Interviewer: How does a small helical protein grip a patch where aromatic rings sit among polar and charged groups? That is the problem on this nucleoside 2-deoxyribosyltransferase from Chloroflexota.

The target sequence is MSRIYIAGPLFNTHERWYLERIAEALEGAGHTTFLPHRDAGLVDFTAPGAQARIFRDDIAALDACDRCVALLTGADQDSGTSAELGYMFARGVPCFGLSDDFRYLNNMIWGICGEGGRIAKDIPGLLELLRMDAGDAG

The starting 66-residue minibinder is QPVDLARARADGLEMFDFFERFGLDPDDGLELIQEDIDDPGISPVERAELEEQRRVFRAMADEARQ

Predicted complex (target, then binder):
Amino acid sequence: MSRIYIAGPLFNTHERWYLERIAEALEGAGHTTFLPHRDAGLVDFTAPGAQARIFRDDIAALDACDRCVALLTGADQDSGTSAELGYMFARGVPCFGLSDDFRYLNNMIWGICGEGGRIAKDIPGLLELLRMDAGDAG
Amino acid sequence: QPVDLARARADGLEMFDFFERFGLDPDDGLELIQEDIDDPGISPVERAELEEQRRVFRAMADEARQ
């Protein structure tokens, strides 16, 4: 059982919807998840220091997770997602990608995701990679 | 804000590409668009753009089933 941070672009309804599907699948497999648009608390963006508090809360959420799963779309991956992957990689946390075409994935992102070995095309593939990695990581 | 049908069409194509690339059921995509259209707070501009997005998405999904 892993505690998984779910990273992905939040620009449109279908990306947010698919991230929710990913979270549901991971939880159905016995993991716990943090999904930012679902799990972040209400924040008053007009309050003094709000930007710094949001950042610190995001870091605390990342620090609480022992795996990262990222939705990787298109030729230019989302910058926030990429930053979160870099952070988790530097912590030594296994990072997994769900990619529509991993052959064109940014090389740094590819490398962070197990040099391609932790990238799946669909949710069943992602679940299989997580299952295999849990047995190896111990 | 004026209706931007060119952007709405591009959004429909992009959304369909997302669904096709990940092997997702386009009927779920149509439902998502409809939920936004049915939002009681929707403006006339937003409705027109979403209806065009839906038209394009549906046309692409219908064509792919052929």
């Amino acid at each position: 059982m892993s505690r998984i941070y779910i990273a992905g672009p939040l620009f449109n309804t279908h990306e947010r919807w698919y991230l929710e599907r990913i979270a549901e699948a991971l939880e159905g497999a016995g993991h716990t998840t943090f999904l930012p648009h679902r799990d972040a608390g209400l924040v008053d963006f007009t309050a003094p220091g709000a930007q710094a508090r949001i950042f610190r809360d995001d870091i605390a959420a990342l620090d609480a997770c022992d795996r990262c799963v990222a939705l990787l779309t298109g030729a230019d991956q989302d910058s926030g997602t990429s930053a979160e992957l870099g952070y988790m990689f530097a912590r030594g946390v296994p990072c997994f990608g769900l990619s529509d075409d991993f052959r064109y994935l940014n090389n740094m992102i590819w490398g962070i995701c197990g040099e391609g070995g932790r990238i799946a095309k669909d949710i069943p593939g992602l679940l299989e990679l997580l299952r295999m990695d849990a047995g190896d990581a111990g | 804000q004026p209706v931007d049908l060119a952007r709405a069409r591009a959004d429909g194509l992009e959304m369909f590409d997302f669904f096709e690339r990940f092997g997702l059921d386009p009927d779920d995509g149509l439902e998502l668009i409809q939920e936004d259209i049915d939002d009681p707070g929707i403006s006339p501009v937003e409705r027109a753009e979403l209806e065009e997005q839906r038209r394009v998405f549906r046309a692409m999904a219908d064509e792919a089933r052929q």

Designer: Its first helix lays Phe18 and Phe22 against the target's Tyr18 and nearby residues, while its second meets the target's Thr13, His14 and Trp17. Every structure and outcome here is a computational prediction, with nothing measured.

Interviewer: Does a candidate with Phe19Trp and Phe22Met outperform the start in predicted binding?

Designer: No, it underperforms badly. Binder Phe19 rests on the target's Trp17, and Phe22 spans the target's Tyr18, Leu71, Thr73, Leu98, Ser99 and Asp100. With both replaced, no reliable binding arrangement emerges, so neither can be singled out.

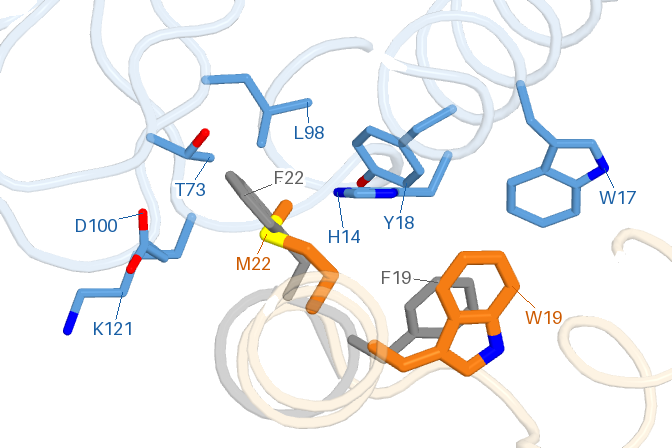
Phe19Trp and Phe22Met near target His14, Trp17 and Tyr18, with old side chains gray, new ones orange and target residues blue. These views use one predicted model apiece and draw its polar contacts as dashes; the discussion ignores those that don't recur across predictions.

Interviewer: I need a binder at least as good as the incumbent, our best so far. Does Asp36Glu clear that bar?

Designer: Yes, it is predicted to surpass it, and becomes the incumbent. Aspartate in the second helix hydrogen-bonds to the target's Thr13. Glutamate keeps that bond and also packs against the threonine, probably thanks to its extra methylene.

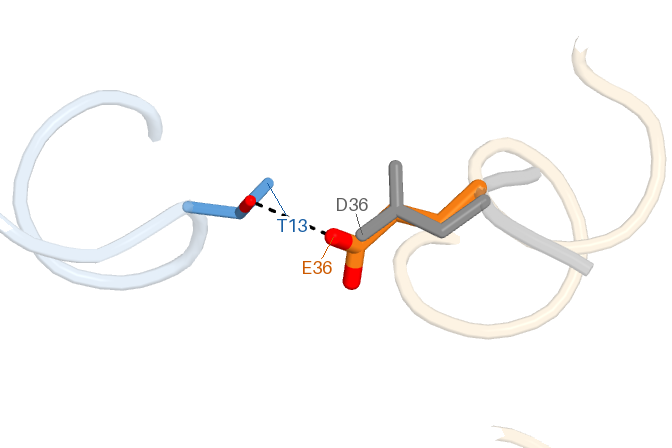
Asp36Glu beside target Thr13.

Interviewer: Which direction does predicted binding move with Arg21Gly and Leu32Val?

Designer: Upward, and both are carried forward. Glycine gives up the arginine's salt bridge to the target's Asp100, and binder Asp28 loses one to the target's own Arg21. Valine keeps leucine's contacts with target Thr13 and Trp17 but leaves His14. These losses don't explain the gain, though they suggest the bridges are dispensable.

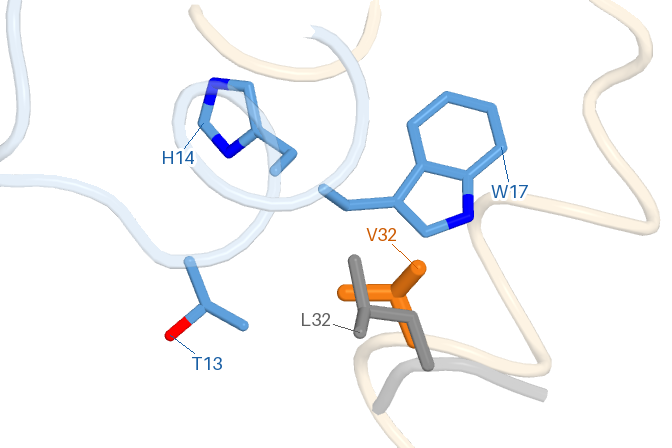
Leu32Val beside target Thr13, His14 and Trp17.

Interviewer: Would Leu24Gln, Asp28Glu and Glu36Phe help or hurt?

Designer: Hurt, and greatly, in the prediction. Gln24, in the binder's loop, adds a hydrogen bond to the target's Arg21, and Glu28 a salt bridge. But phenylalanine cannot keep glutamate's hydrogen bond to target Thr13, and binder Val32 loses that threonine too. Weakening this anchor may outweigh the additions.

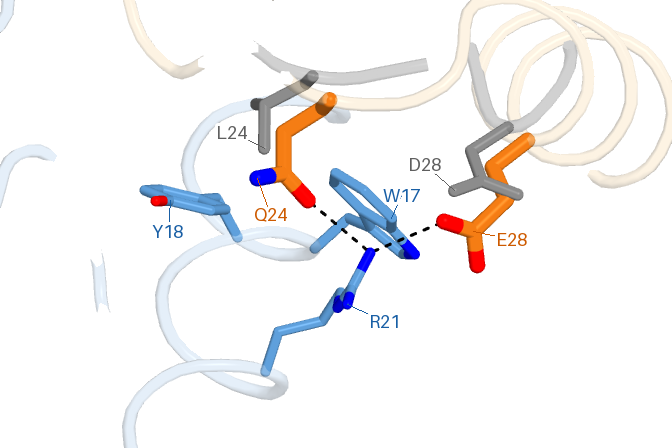
Leu24Gln and Asp28Glu near target Trp17, Tyr18 and Arg21.

Interviewer: Does the Phe22Leu and Leu24Lys candidate outperform the incumbent?

Designer: No, its predicted binding is far weaker. The binder shifts, and Leu22 touches only the target's Trp17 and Tyr18, abandoning most of phenylalanine's broad patch. Position 24 moves from target Tyr18 to Trp17, and binder Phe18 loses target Glu15 and Leu71. Either replacement could drive the shift.

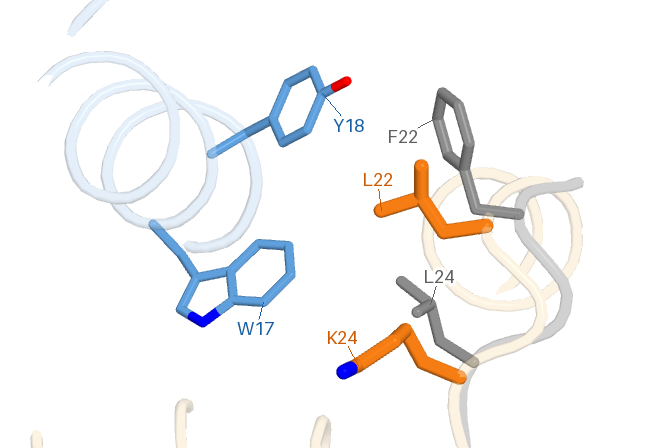
Phe22Leu and Leu24Lys near target Trp17 and Tyr18, with the old binder laid onto the new pose.

Interviewer: Do Met15Asn and Glu63Ala at least match the incumbent?

Designer: No, the candidate is predicted to fall short. Asparagine keeps methionine's packing on the target's His14 and adds a hydrogen bond to it, while binder Gly29 and Ile33 also gain contact there. Position 63, in the third helix, has no lasting target contact either way. The contacts leave the decline unexplained.

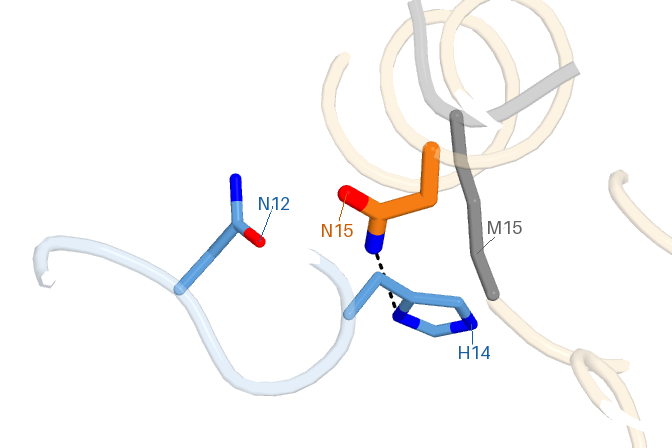
Met15Asn near target Asn12 and His14.

Interviewer: Which way does binding move with Met15Asn, Phe19Tyr and Glu63Ala?

Designer: Upward, by the prediction, and all three enter the incumbent. Tyr19 keeps phenylalanine's packing on the target's His14 and Trp17 and adds a hydrogen bond to His14. Binder Asn15 now bonds to target Asn12, and Ile33 packs on the histidine. Only the tyrosine distinguishes this from the previous candidate, so it makes the difference here, perhaps by satisfying the histidine and freeing the asparagine for another partner.

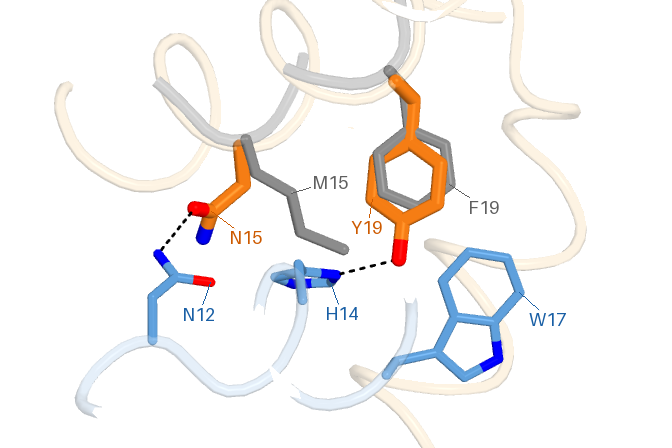
Phe19Tyr and Met15Asn near target Asn12, His14 and Trp17.

Interviewer: Would Asn15Met, Val32Leu and Glu36Asp help or hurt the interaction?

Designer: They are predicted to hurt severely. Methionine loses the hydrogen bond to the target's Asn12, leucine loses contact with target Thr13, and the shorter aspartate only grazes that threonine. The binder seems to release this whole end of the site.

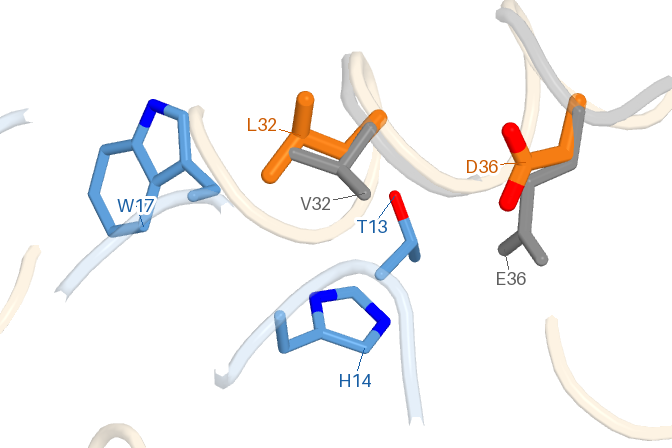
Val32Leu and Glu36Asp near target Thr13, His14 and Trp17.

Interviewer: Does a candidate with Phe18Tyr, Phe22Met and Asp28Arg beat the incumbent?

Designer: No, it is predicted to do far worse, with no dependable docking. In the incumbent, Phe18 contacts the target's His14, Glu15, Tyr18, Leu71 and Thr73, Phe22 covers the adjoining patch, and Asp28 rests on target Trp17. Altering both rings may be too disruptive, but the new arginine could also contribute.

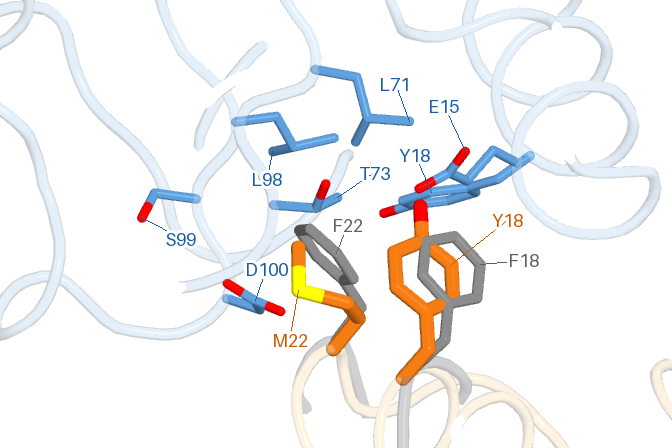
Phe18Tyr and Phe22Met near target Tyr18, Leu71 and Thr73, with the variant laid onto the earlier design's pose.

Interviewer: Does Tyr19Val clear the incumbent's bar?

Designer: No, it falls far short in predicted binding. Valine still touches the target's His14 but loses the hydrogen bond and the packing on Trp17. New contacts elsewhere, including a salt bridge from binder Glu36 to target Arg16, don't compensate. The position appears to need tyrosine's reach.

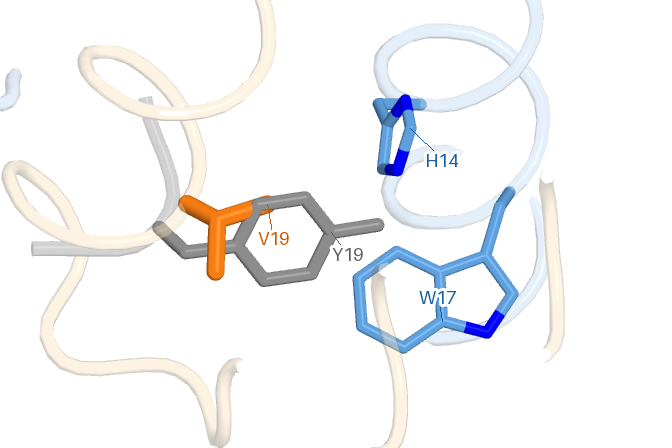
Tyr19Val beside target His14 and Trp17.

Interviewer: Where does Phe22Ser take predicted binding?

Designer: Steeply downward. Phenylalanine packs broadly, whereas serine merely brushes the target's Tyr18, Thr73, Asp100 and Lys121. A small polar side chain presumably leaves too much of this surface uncovered.

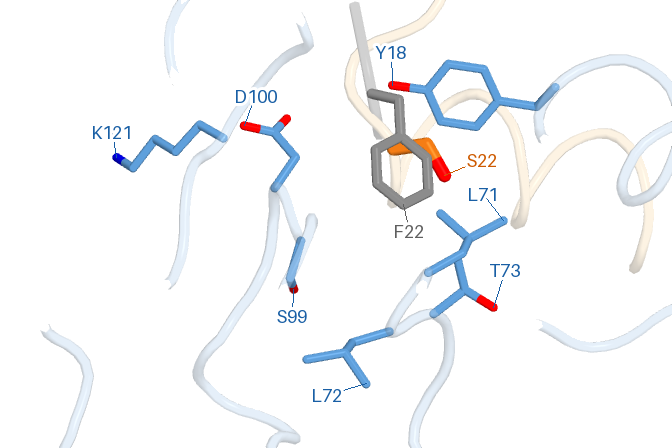
Phe22Ser near target Tyr18, Leu71, Thr73 and Asp100.

Interviewer: Would Tyr19Phe, Phe22Met and Asp28Glu help or hurt?

Designer: Hurt, by a wide predicted margin. Phe19 keeps its packing but lacks the hydroxyl that bonds to the target's His14. Met22 retains target Tyr18, Ser99 and Asp100 but loses Leu71, Thr73 and Leu98. Glu28 gains a salt bridge to target Arg21, apparently too little to offset those losses.

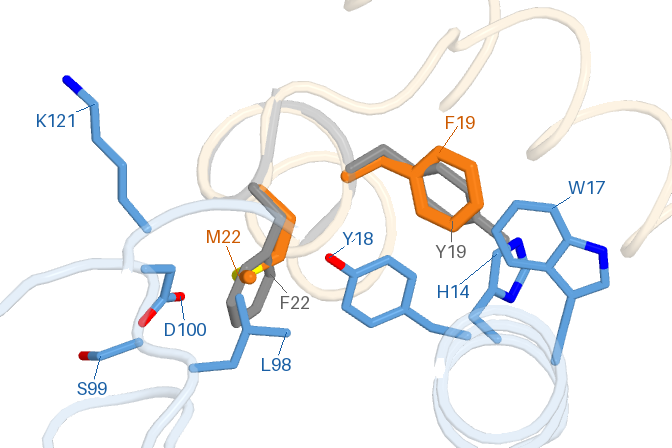
Tyr19Phe and Phe22Met near target His14, Trp17, Tyr18 and Asp100.

Interviewer: Do Phe18Lys and Gly29Met outperform the incumbent?

Designer: No, they are predicted to underperform drastically, and no credible pose appears. Lysine puts a charge where a ring lies against the target's Tyr18 and Leu71. Methionine adds bulk in the second helix, where glycine just skims target His14. Either could spoil the fit.

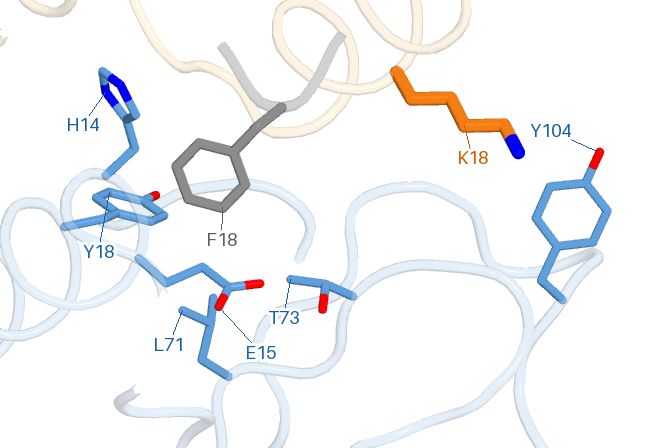
Phe18Lys near target His14, Glu15, Tyr18 and Leu71, with the variant laid onto the earlier design's pose.

Interviewer: Is a candidate with Asn15Met, Tyr19Phe and Val32Leu at least as good as the incumbent?

Designer: No, it is predicted to be weaker. The hydrogen bonds to the target's Asn12 and His14 disappear, Leu32 misses target Thr13, and binder Ile33 leaves the histidine. Much of the packing survives, which suggests that nonpolar contact alone serves this end less well.

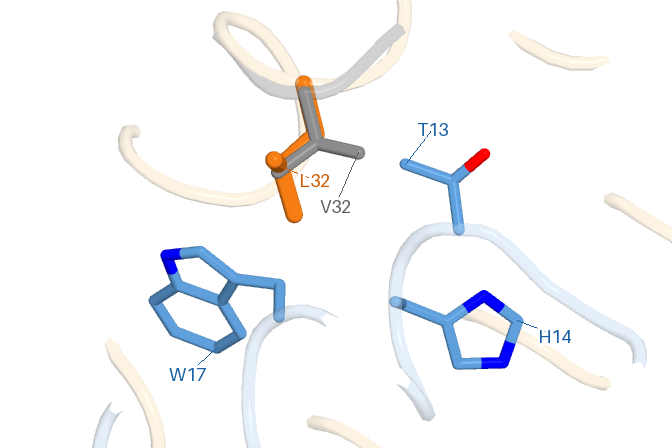
Val32Leu beside target Thr13, His14 and Trp17.

Interviewer: Which direction does binding go with Phe18Tyr, Tyr19Trp and Phe22Leu?

Designer: Sharply downward in the prediction, with no trustworthy placement of the binder. All three original rings pack from the first helix onto the stretch around the target's His14, Trp17 and Tyr18. An added hydroxyl at 18 or a larger ring at 19 might not fit, but their effects can't be separated.

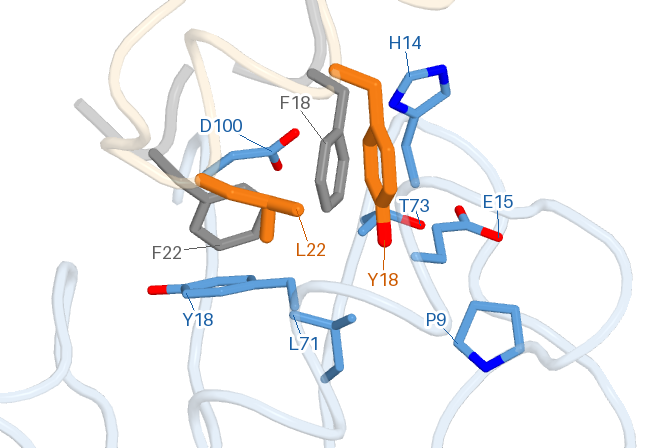
Phe18Tyr and Phe22Leu near target His14, Tyr18 and Thr73, with the variant laid onto the earlier design's pose.

Interviewer: Would Phe22Leu alone help or hurt?

Designer: Neither, really. Predicted binding is about the same, and the incumbent stays. Leucine keeps the target's Tyr18, Thr73 and Asp100 while losing Leu71, Leu98 and Ser99. Sufficient hydrophobic bulk may therefore matter more than aromaticity. The earlier Leu22 candidates probably suffer from their accompanying replacements, or from the combination.

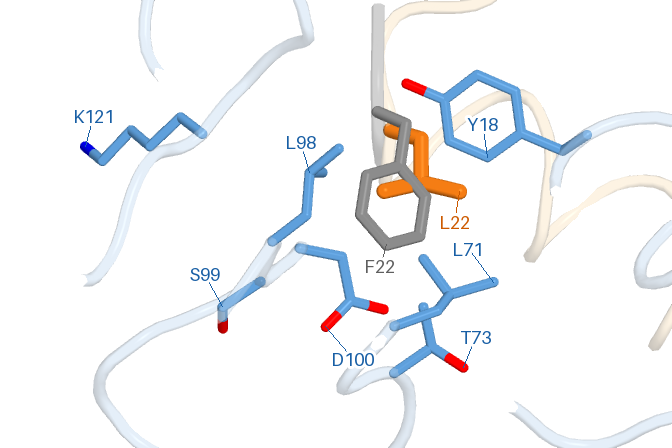
Phe22Leu near target Tyr18, Leu71, Thr73 and Asp100.

Interviewer: Which design comes out best overall?

Designer: The one carrying Met15Asn, Phe19Tyr, Arg21Gly, Leu32Val, Asp36Glu and Glu63Ala. It is predicted to bind far better than the start, with a confidently modelled interface.

Its sequence is QPVDLARARADGLENFDFYEGFGLDPDDGLEVIQEEIDDPGISPVERAELEEQRRVFRAMADAARQ

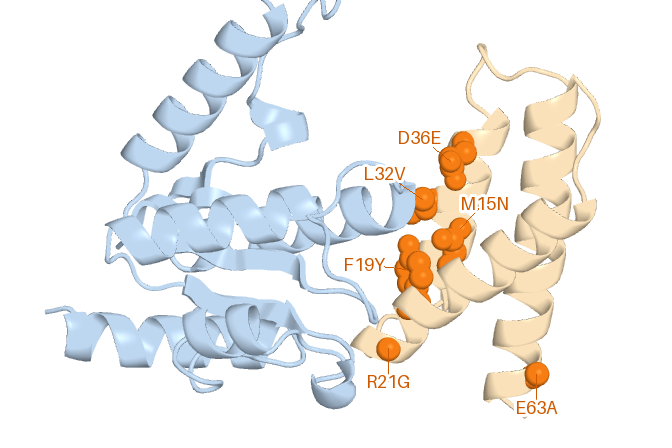
The whole final complex, with the target pale blue, the binder pale orange and side chains that differ from the start as orange spheres.

Interviewer: So what does this target want from a binder?

Designer: The predictions favor hydrophobic packing around the target's Tyr18, with hydrogen bonds along its Asn12, Thr13 and His14. For the packing, that means phenylalanine at binder position 18, although it is never varied alone, and phenylalanine or leucine at 22. Tyrosine at 19 both packs on Trp17 and bonds to His14, and glutamate at 36 reaches Thr13 better than aspartate. Asn15 and Val32 belong to the favored combination, without separate evidence for either.

The predictions argue against small side chains such as valine at 19 or serine at 22. Candidates that replace binder Phe18 or Leu24, or put methionine at 22, also fare poorly, though always with other replacements present. Extra salt bridges to the target's Arg16 or Arg21 do not rescue a design that gives up central packing or hydrogen bonds.